The target is an XRE family transcriptional regulator from Pseudomonadota, or possibly one domain of it. Its site is mostly helical, with aromatic and aliphatic side chains interspersed with polar and charged ones.

Target sequence: MADIDEARRKAMSLLEREAGGPVAAAKRAGMGYAQWVNLRSGAADSRTGKPRGMRKQTARKIESAFGRDEGWLDYADLVEDLDVGLHKSDVEFELVKEAWAVAGPNSRIQVLTWARATLAAYRDKGRS

Starting minibinder sequence: SHPLAQFSYAQLYFNLYTLDKRADELKDIIEERGGENTSDEQKELREVQEVVEMLEDYLIENPQ

Structure prediction before any mutation:
Amino acid sequence: MADIDEARRKAMSLLEREAGGPVAAAKRAGMGYAQWVNLRSGAADSRTGKPRGMRKQTARKIESAFGRDEGWLDYADLVEDLDVGLHKSDVEFELVKEAWAVAGPNSRIQVLTWARATLAAYRDKGRS
Amino acid sequence: SHPLAQFSYAQLYFNLYTLDKRADELKDIIEERGGENTSDEQKELREVQEVVEMLEDYLIENPQ
């Protein structure tokens, strides 16, 4: 029997489809994109090296945000016909997390520099 | 012609993930210090959050 965290991660894939993508799903759930990706993919906790689990409070928050009954995340994989391509996005999320993990301080500075340039360009286009 | 349209989805998702992780790190630093001596971190947090919101809005409006 799959562990509860794996079941929840698979059920999250269905919610991503409902919301129109992982960014939309994370926003609907009231959490940041990185938190959603880490929960969805089972990213290792940097402090312990163990896969990140989902706290019960977080699971109930997600269910409420999507109008699902309490407990839905825990059993949806077992009782629903989930044809969600169970491993499609896991590889992409793991690559993003791995790239971030090996990125050094210089890579973070480059992303911040990119962010400032992007903000400026966005505001210029928004005036047009 | 959106400024973000010039970047691949892989780059946009990586940058969003990286910035969101940075925002979380900054929040942790500020909380750990109780807000003391964190003016630089608070400024960076606001900048990061602004770009995160722009990326989120773009990606929601332009799903892959």

The 64-residue binder meets the target through an N-terminal loop and two helices. The structures and binding effects described here are all computed, and none is measured. Each trial starts from the best design so far, called the parent.

Trial 1 changes proline 3 to tyrosine in the binder's loop. The variant is predicted to bind the target more favorably than the parent does. Proline rests against target Ala121, Tyr122 and Lys125, whereas tyrosine lies against Thr118 and Ala121. The larger ring may cover this helix better, or removing proline may free the loop. The substitution is kept.

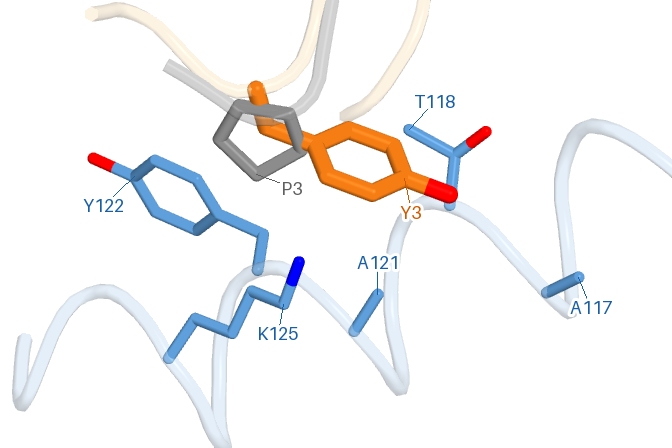
Proline 3 to tyrosine near target Thr118, Ala121 and Tyr122, with the old side chain gray, the new one orange and target residues blue. These views use one predicted model apiece and draw its polar contacts as dashes; the text goes by what most predictions agree on, which may be fewer bonds.

Trial 2 changes tyrosine 13 to valine and asparagine 15 to threonine in the first helix, and valine 51 to methionine in the second. With these in place, predicted binding rises sharply. Val13 retains target Glu92 and adds Tyr33, while Thr15 retains target Trp114 but loses Val111. Position 51 shifts from target Trp114 and Ala115 to Ala115, Arg116 and Leu119, a surface that plausibly suits methionine's flexible, nonpolar reach. Individual contributions are unresolved, and all three carry forward.

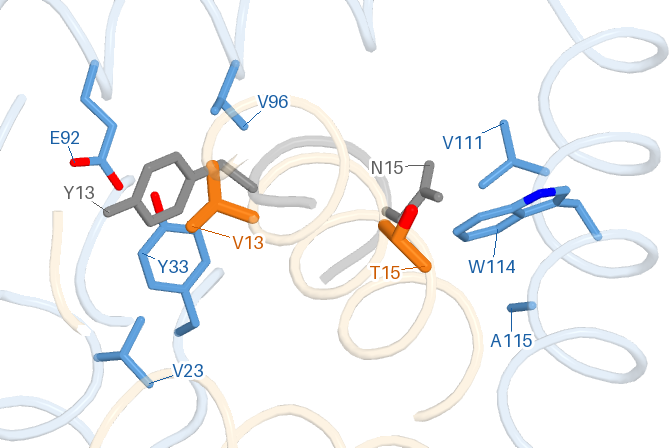
Tyrosine 13 to valine and asparagine 15 to threonine, with target Tyr33, Glu92 and Trp114.

Trial 3 changes tyrosine 9 to methionine, aspartate 20 to asparagine and glutamate 47 to tryptophan. Together they are expected to lower affinity greatly, and no reliable bound arrangement emerges. In the parent, Tyr9 hydrogen-bonds to target Glu92, Asp20 to the target backbone at Tyr33 and Ala34, and Glu47 forms a salt bridge with target Arg116. Disturbing any of these polar pairings could be responsible. The parent stays.

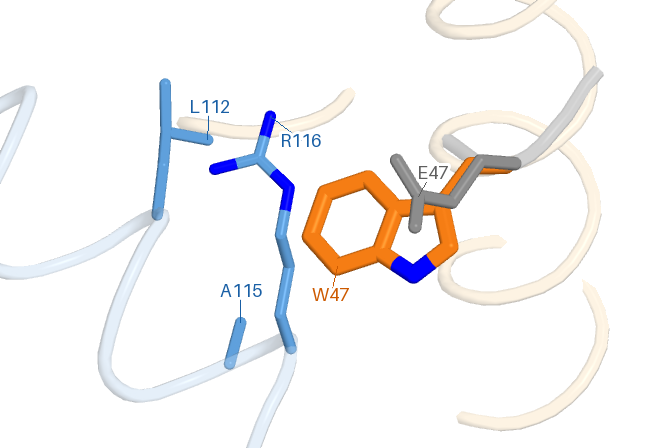
Glutamate 47 to tryptophan, overlaid on the parent's pose near target Leu112, Ala115 and Arg116.

Trial 4 changes leucine 12 to phenylalanine, methionine 54 to alanine and glutamine 64 to arginine. The variant shows much reduced predicted binding. Phe12 meets target Trp114 more fully than leucine does, but Ala54 gives up methionine's contacts with target Leu119 and Arg123. The terminal Arg64 pairs with target Glu92 yet approaches the like-charged Lys88, formerly a hydrogen-bond partner. Binder Tyr3 also loses contacts. Lost packing and repulsion may outweigh the gains, and the set is dropped.

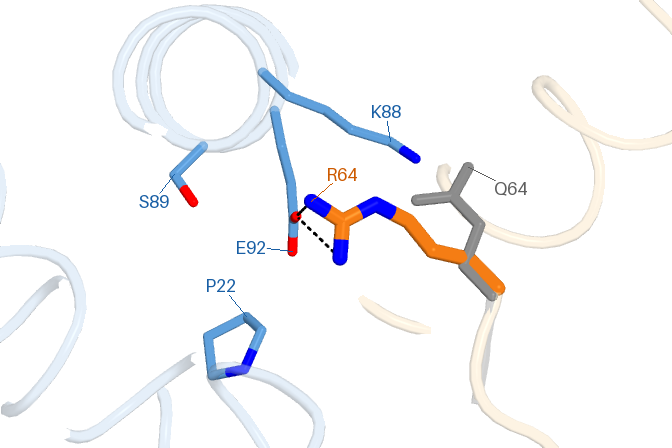
Glutamine 64 to arginine, with target Lys88 and Glu92.

Trial 5 changes the binder's arginine 33 to asparagine. In the modelled complex, this variant binds about as favorably as the parent. Neither side chain holds a lasting contact with the target from this first-helix position, which probably explains the indifference. The parent keeps arginine.

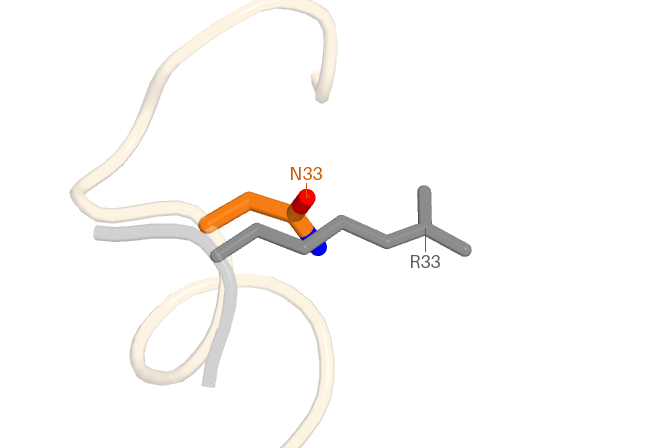
Arginine 33 to asparagine, with no target residue near enough to draw.

Trial 6 changes histidine 2 to asparagine, lysine 21 to glutamate and aspartate 24 to asparagine. With these in place, modelled binding rises. In the first helix, Glu21 preserves lysine's packing against target Ala34 and Trp100 and adds a hydrogen bond to Asn38, whose amide can donate to a carboxylate. Asn2 newly grazes target Tyr122, while position 24 stays out of steady contact. Binder Tyr17 also gains a hydrogen bond to target Lys97. The new bonds may help, though no substitution is isolated. All three are kept.

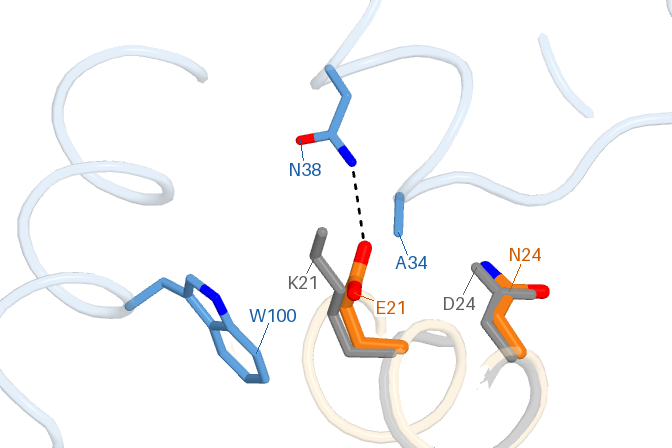
Lysine 21 to glutamate and aspartate 24 to asparagine, with target Ala34, Asn38 and Trp100.

Trial 7 changes phenylalanine 7 to leucine, leucine 59 to lysine and glutamine 64 to tyrosine. These are expected to lower affinity steeply, and the binder cannot be placed with confidence. The parent's Phe7 covers target Trp114 and Thr118, its Leu59 meets target Val23, and its Gln64 only brushes target Lys88 and Glu92. Losing a ring or putting charge beside valine may be costly. The parent stands.

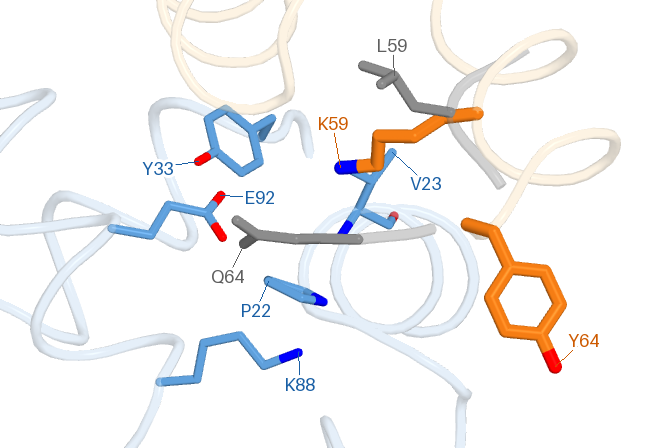
Glutamine 64 to tyrosine and leucine 59 to lysine, overlaid on the parent's pose near target Val23, Lys88 and Glu92.

Trial 8 changes phenylalanine 14 to tryptophan, threonine 15 to tyrosine and glutamate 56 to aspartate. The variant shows far weaker computed binding, with no dependable pose. In the parent, Phe14 nestles among target Val96, Ala99, Trp100 and Val111, Thr15 meets target Val111 and Trp114, and Glu56 touches target Val23. Enlarging two neighbors may overcrowd the first helix's binding face. None is retained.

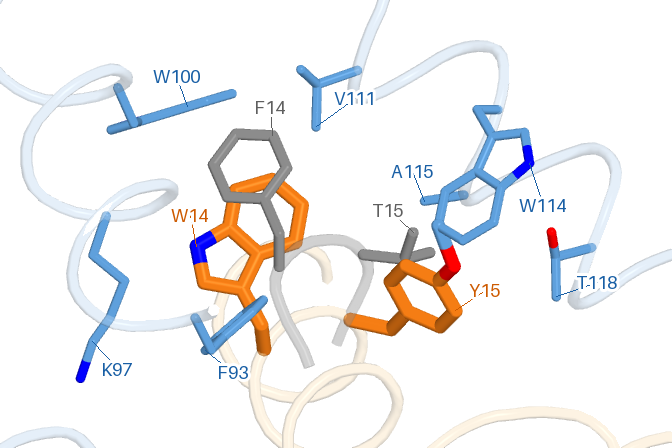
Phenylalanine 14 to tryptophan and threonine 15 to tyrosine, with target Trp100, Val111 and Trp114.

Trial 9 changes tyrosine 17 to leucine. The variant is predicted to bind far less favorably than the parent and finds no convincing placement. From the first helix, Tyr17 spans two parts of the target: Tyr33, Ala34, Val37 and Asn38 on one side, and Val96, Lys97 and Trp100 on the other. It also hydrogen-bonds to Asn38 and Lys97. Leucine lacks both ring and hydroxyl, suggesting that hydrophobicity alone is insufficient here. Tyrosine stays.

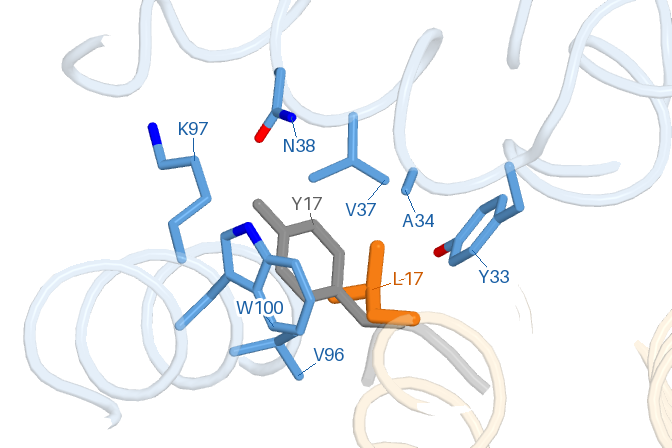
Tyrosine 17 to leucine, with target Tyr33, Asn38, Lys97 and Trp100.

Trial 10 changes asparagine 2 to methionine, tyrosine 17 to serine and isoleucine 60 to tryptophan. With these in place, predicted binding falls sharply and the pose is uncertain. Serine has a hydroxyl but presumably cannot span tyrosine's pocket. Tryptophan might also crowd target Val23, Ala24 and Lys27, where isoleucine rests, while the parent's Asn2 has little contact to lose. The variant is set aside.

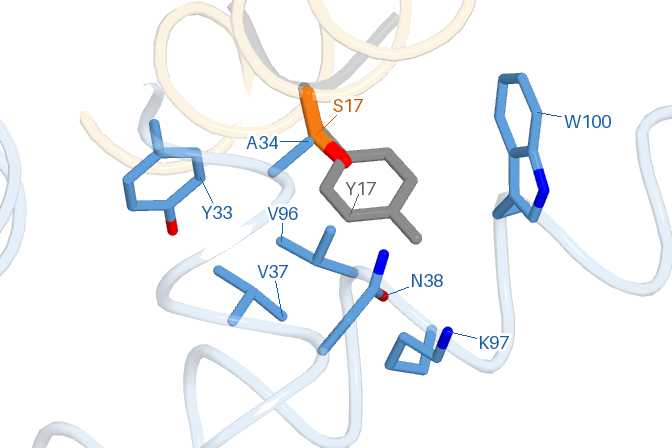
Tyrosine 17 to serine, overlaid on the parent's pose near target Asn38, Lys97 and Trp100.

Trial 11 changes phenylalanine 7 to leucine, threonine 15 to alanine and threonine 18 to isoleucine. The combination is expected to lower affinity greatly. Leu7 and Ala15 both retain target Trp114 but lose Thr118 and Val111, respectively. Ile18 keeps threonine's contacts with target Trp100, Val111 and Leu112. Binder Tyr9 also loses its hydrogen bond to target Glu92. The smaller side chains may loosen the binder's N-terminal region. The parent is unchanged.

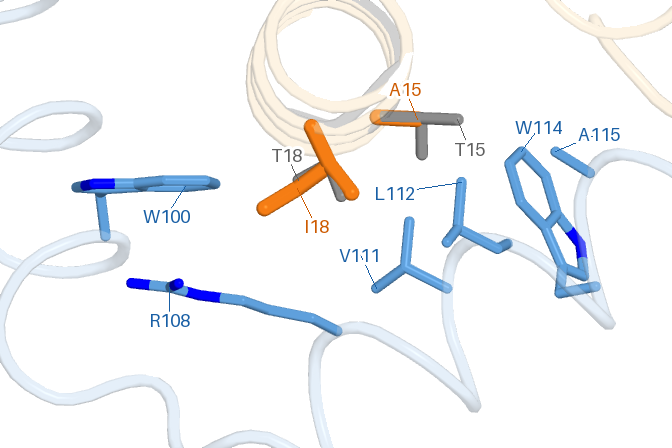
Threonine 18 to isoleucine and threonine 15 to alanine, with target Trp100, Val111 and Trp114.

Trial 12 changes aspartate 20 to asparagine, methionine 51 to tryptophan and tyrosine 58 to valine. The variant shows greatly reduced modelled binding, without a trustworthy complex. Asparagine removes a charge that may strengthen the hydrogen bond to target Ala34's backbone, and rigid tryptophan may fit poorly where methionine lies along target Ala115, Arg116 and Leu119. The parent's Tyr58 only skims target Tyr122. Nothing carries forward.

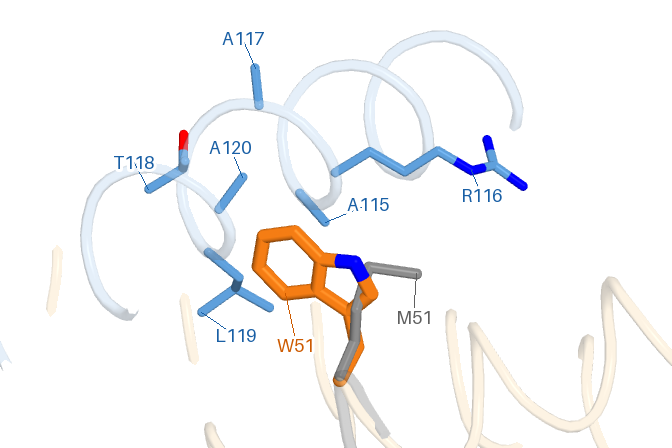
Methionine 51 to tryptophan, overlaid on the parent's pose near target Ala115, Arg116 and Leu119.

Trial 13 changes tyrosine 3 to serine, threonine 18 to methionine and aspartate 20 to serine. This variant is predicted to bind much less favorably than the parent. Tyrosine's packing along target Thr118, Ala121, Tyr122 and Lys125 dwindles to a faint touch on Tyr122. Met18 trades target Leu112 for Arg108, and Ser20 still hydrogen-bonds to the target backbone but loses Gly32. Binder Tyr17 also lets go of target Lys97. Weaker loop packing is one plausible cause, and the set is discarded.

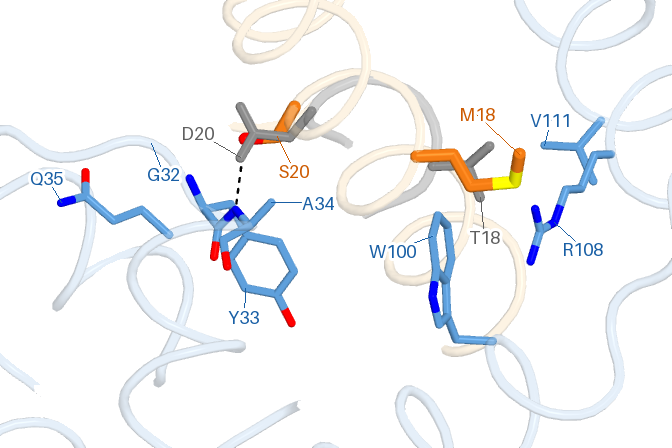
Aspartate 20 to serine and threonine 18 to methionine, with target Ala34, Trp100 and Arg108.

Trial 14 changes phenylalanine 7 to tyrosine, tyrosine 9 to lysine and methionine 51 to valine. With these in place, computed binding falls steeply, leaving no well-defined pose. Position 7 gains a hydroxyl where phenylalanine meets target Trp114, and valine shortens the reach toward target Leu119. Lysine could in principle pair with target Glu92, tyrosine's partner, so the contacts do not settle the cause. The parent remains.

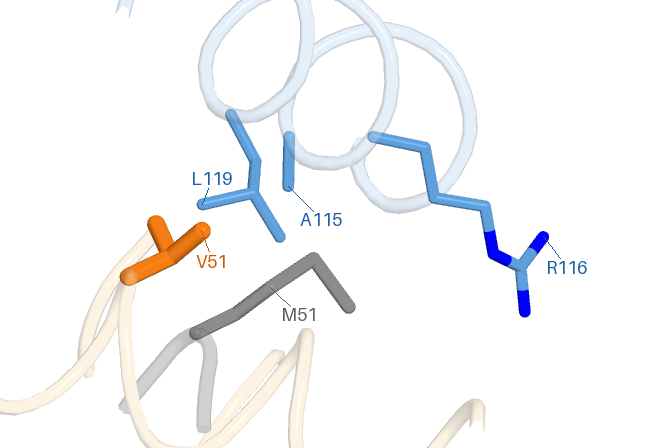
Methionine 51 to valine, with target Ala115, Arg116 and Leu119.

Trial 15 changes tyrosine 3 to arginine, phenylalanine 14 to leucine and tyrosine 17 to alanine. These substitutions are expected to lower affinity severely, and the binder's position is unresolved. They remove the loop's ring beside target Tyr122 and both rings against target Trp100, probably stripping away broad packing surfaces. None is adopted.

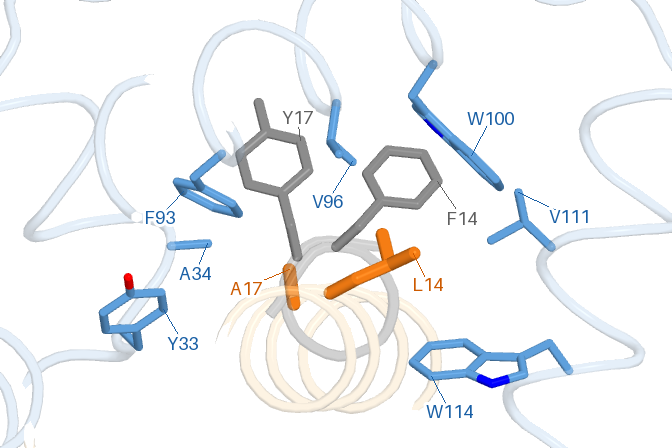
Tyrosine 17 to alanine and phenylalanine 14 to leucine, with target Tyr33, Val96 and Trp100.

Trial 16 changes valine 13 to methionine, glutamate 21 to isoleucine and glutamate 56 to tyrosine. The variant shows far poorer predicted binding and no reliable placement. Isoleucine cannot reproduce glutamate's hydrogen bond to target Asn38. Methionine may crowd target Tyr33 and Glu92, and tyrosine may do the same at target Val23. The parent is retained.

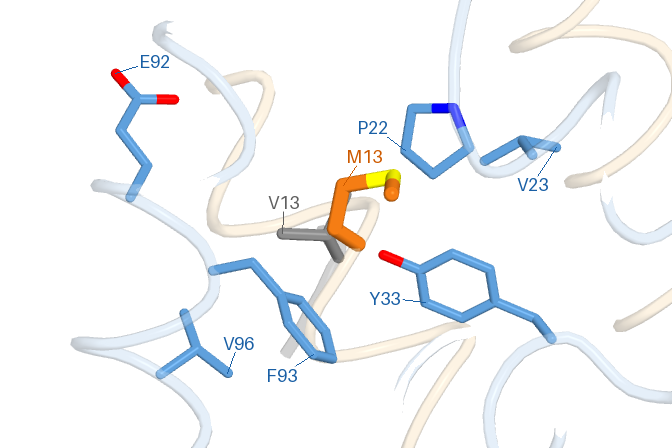
Valine 13 to methionine, with target Tyr33, Glu92 and Val96.

The best design is the variant from trial 6, which also carries the substitutions of trials 1 and 2. It is predicted to bind far better than the start, with a confidently modelled interface.

Final sequence: SNYLAQFSYAQLVFTLYTLDERANELKDIIEERGGENTSDEQKELREVQEMVEMLEDYLIENPQ

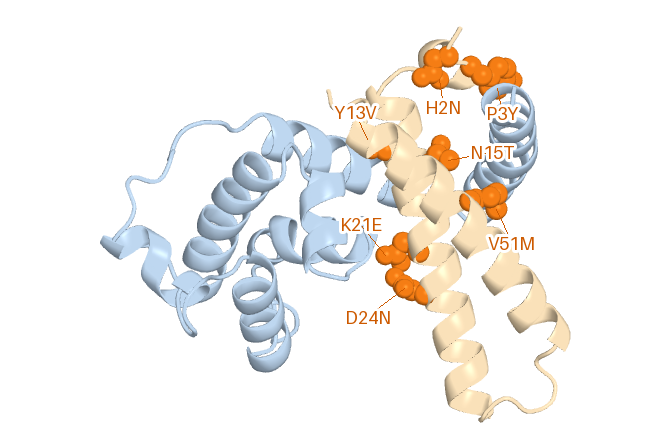
The final complex, with the target pale blue, the binder pale orange and side chains that differ from the start as orange spheres.

The predictions favor a binder whose first helix presents Tyr17 between target Asn38 and Trp100, supplying both a ring and hydrogen bonds. Evidence for other interface positions comes mostly from combined substitutions and is less certain. On that helix, it points to aromatic Phe14, compact Val13, Thr15 and Thr18, and hydrogen bonding from Tyr9, Asp20 and Glu21 to target Glu92, the Ala34 backbone and Asn38, respectively. In the loop, the predictions favor the rings of Tyr3 and Phe7 along the target helix from Trp114 to Lys125. In the second helix, they favor flexible, nonpolar Met51 and Met54 against target Leu119, and aliphatic Leu59 and Ile60 against target Val23. They argue against replacing Tyr17 and, more tentatively, against trimming the other rings or the methionines, forcing bulky aromatics into packed positions, and removing carboxylates that have polar partners on the target.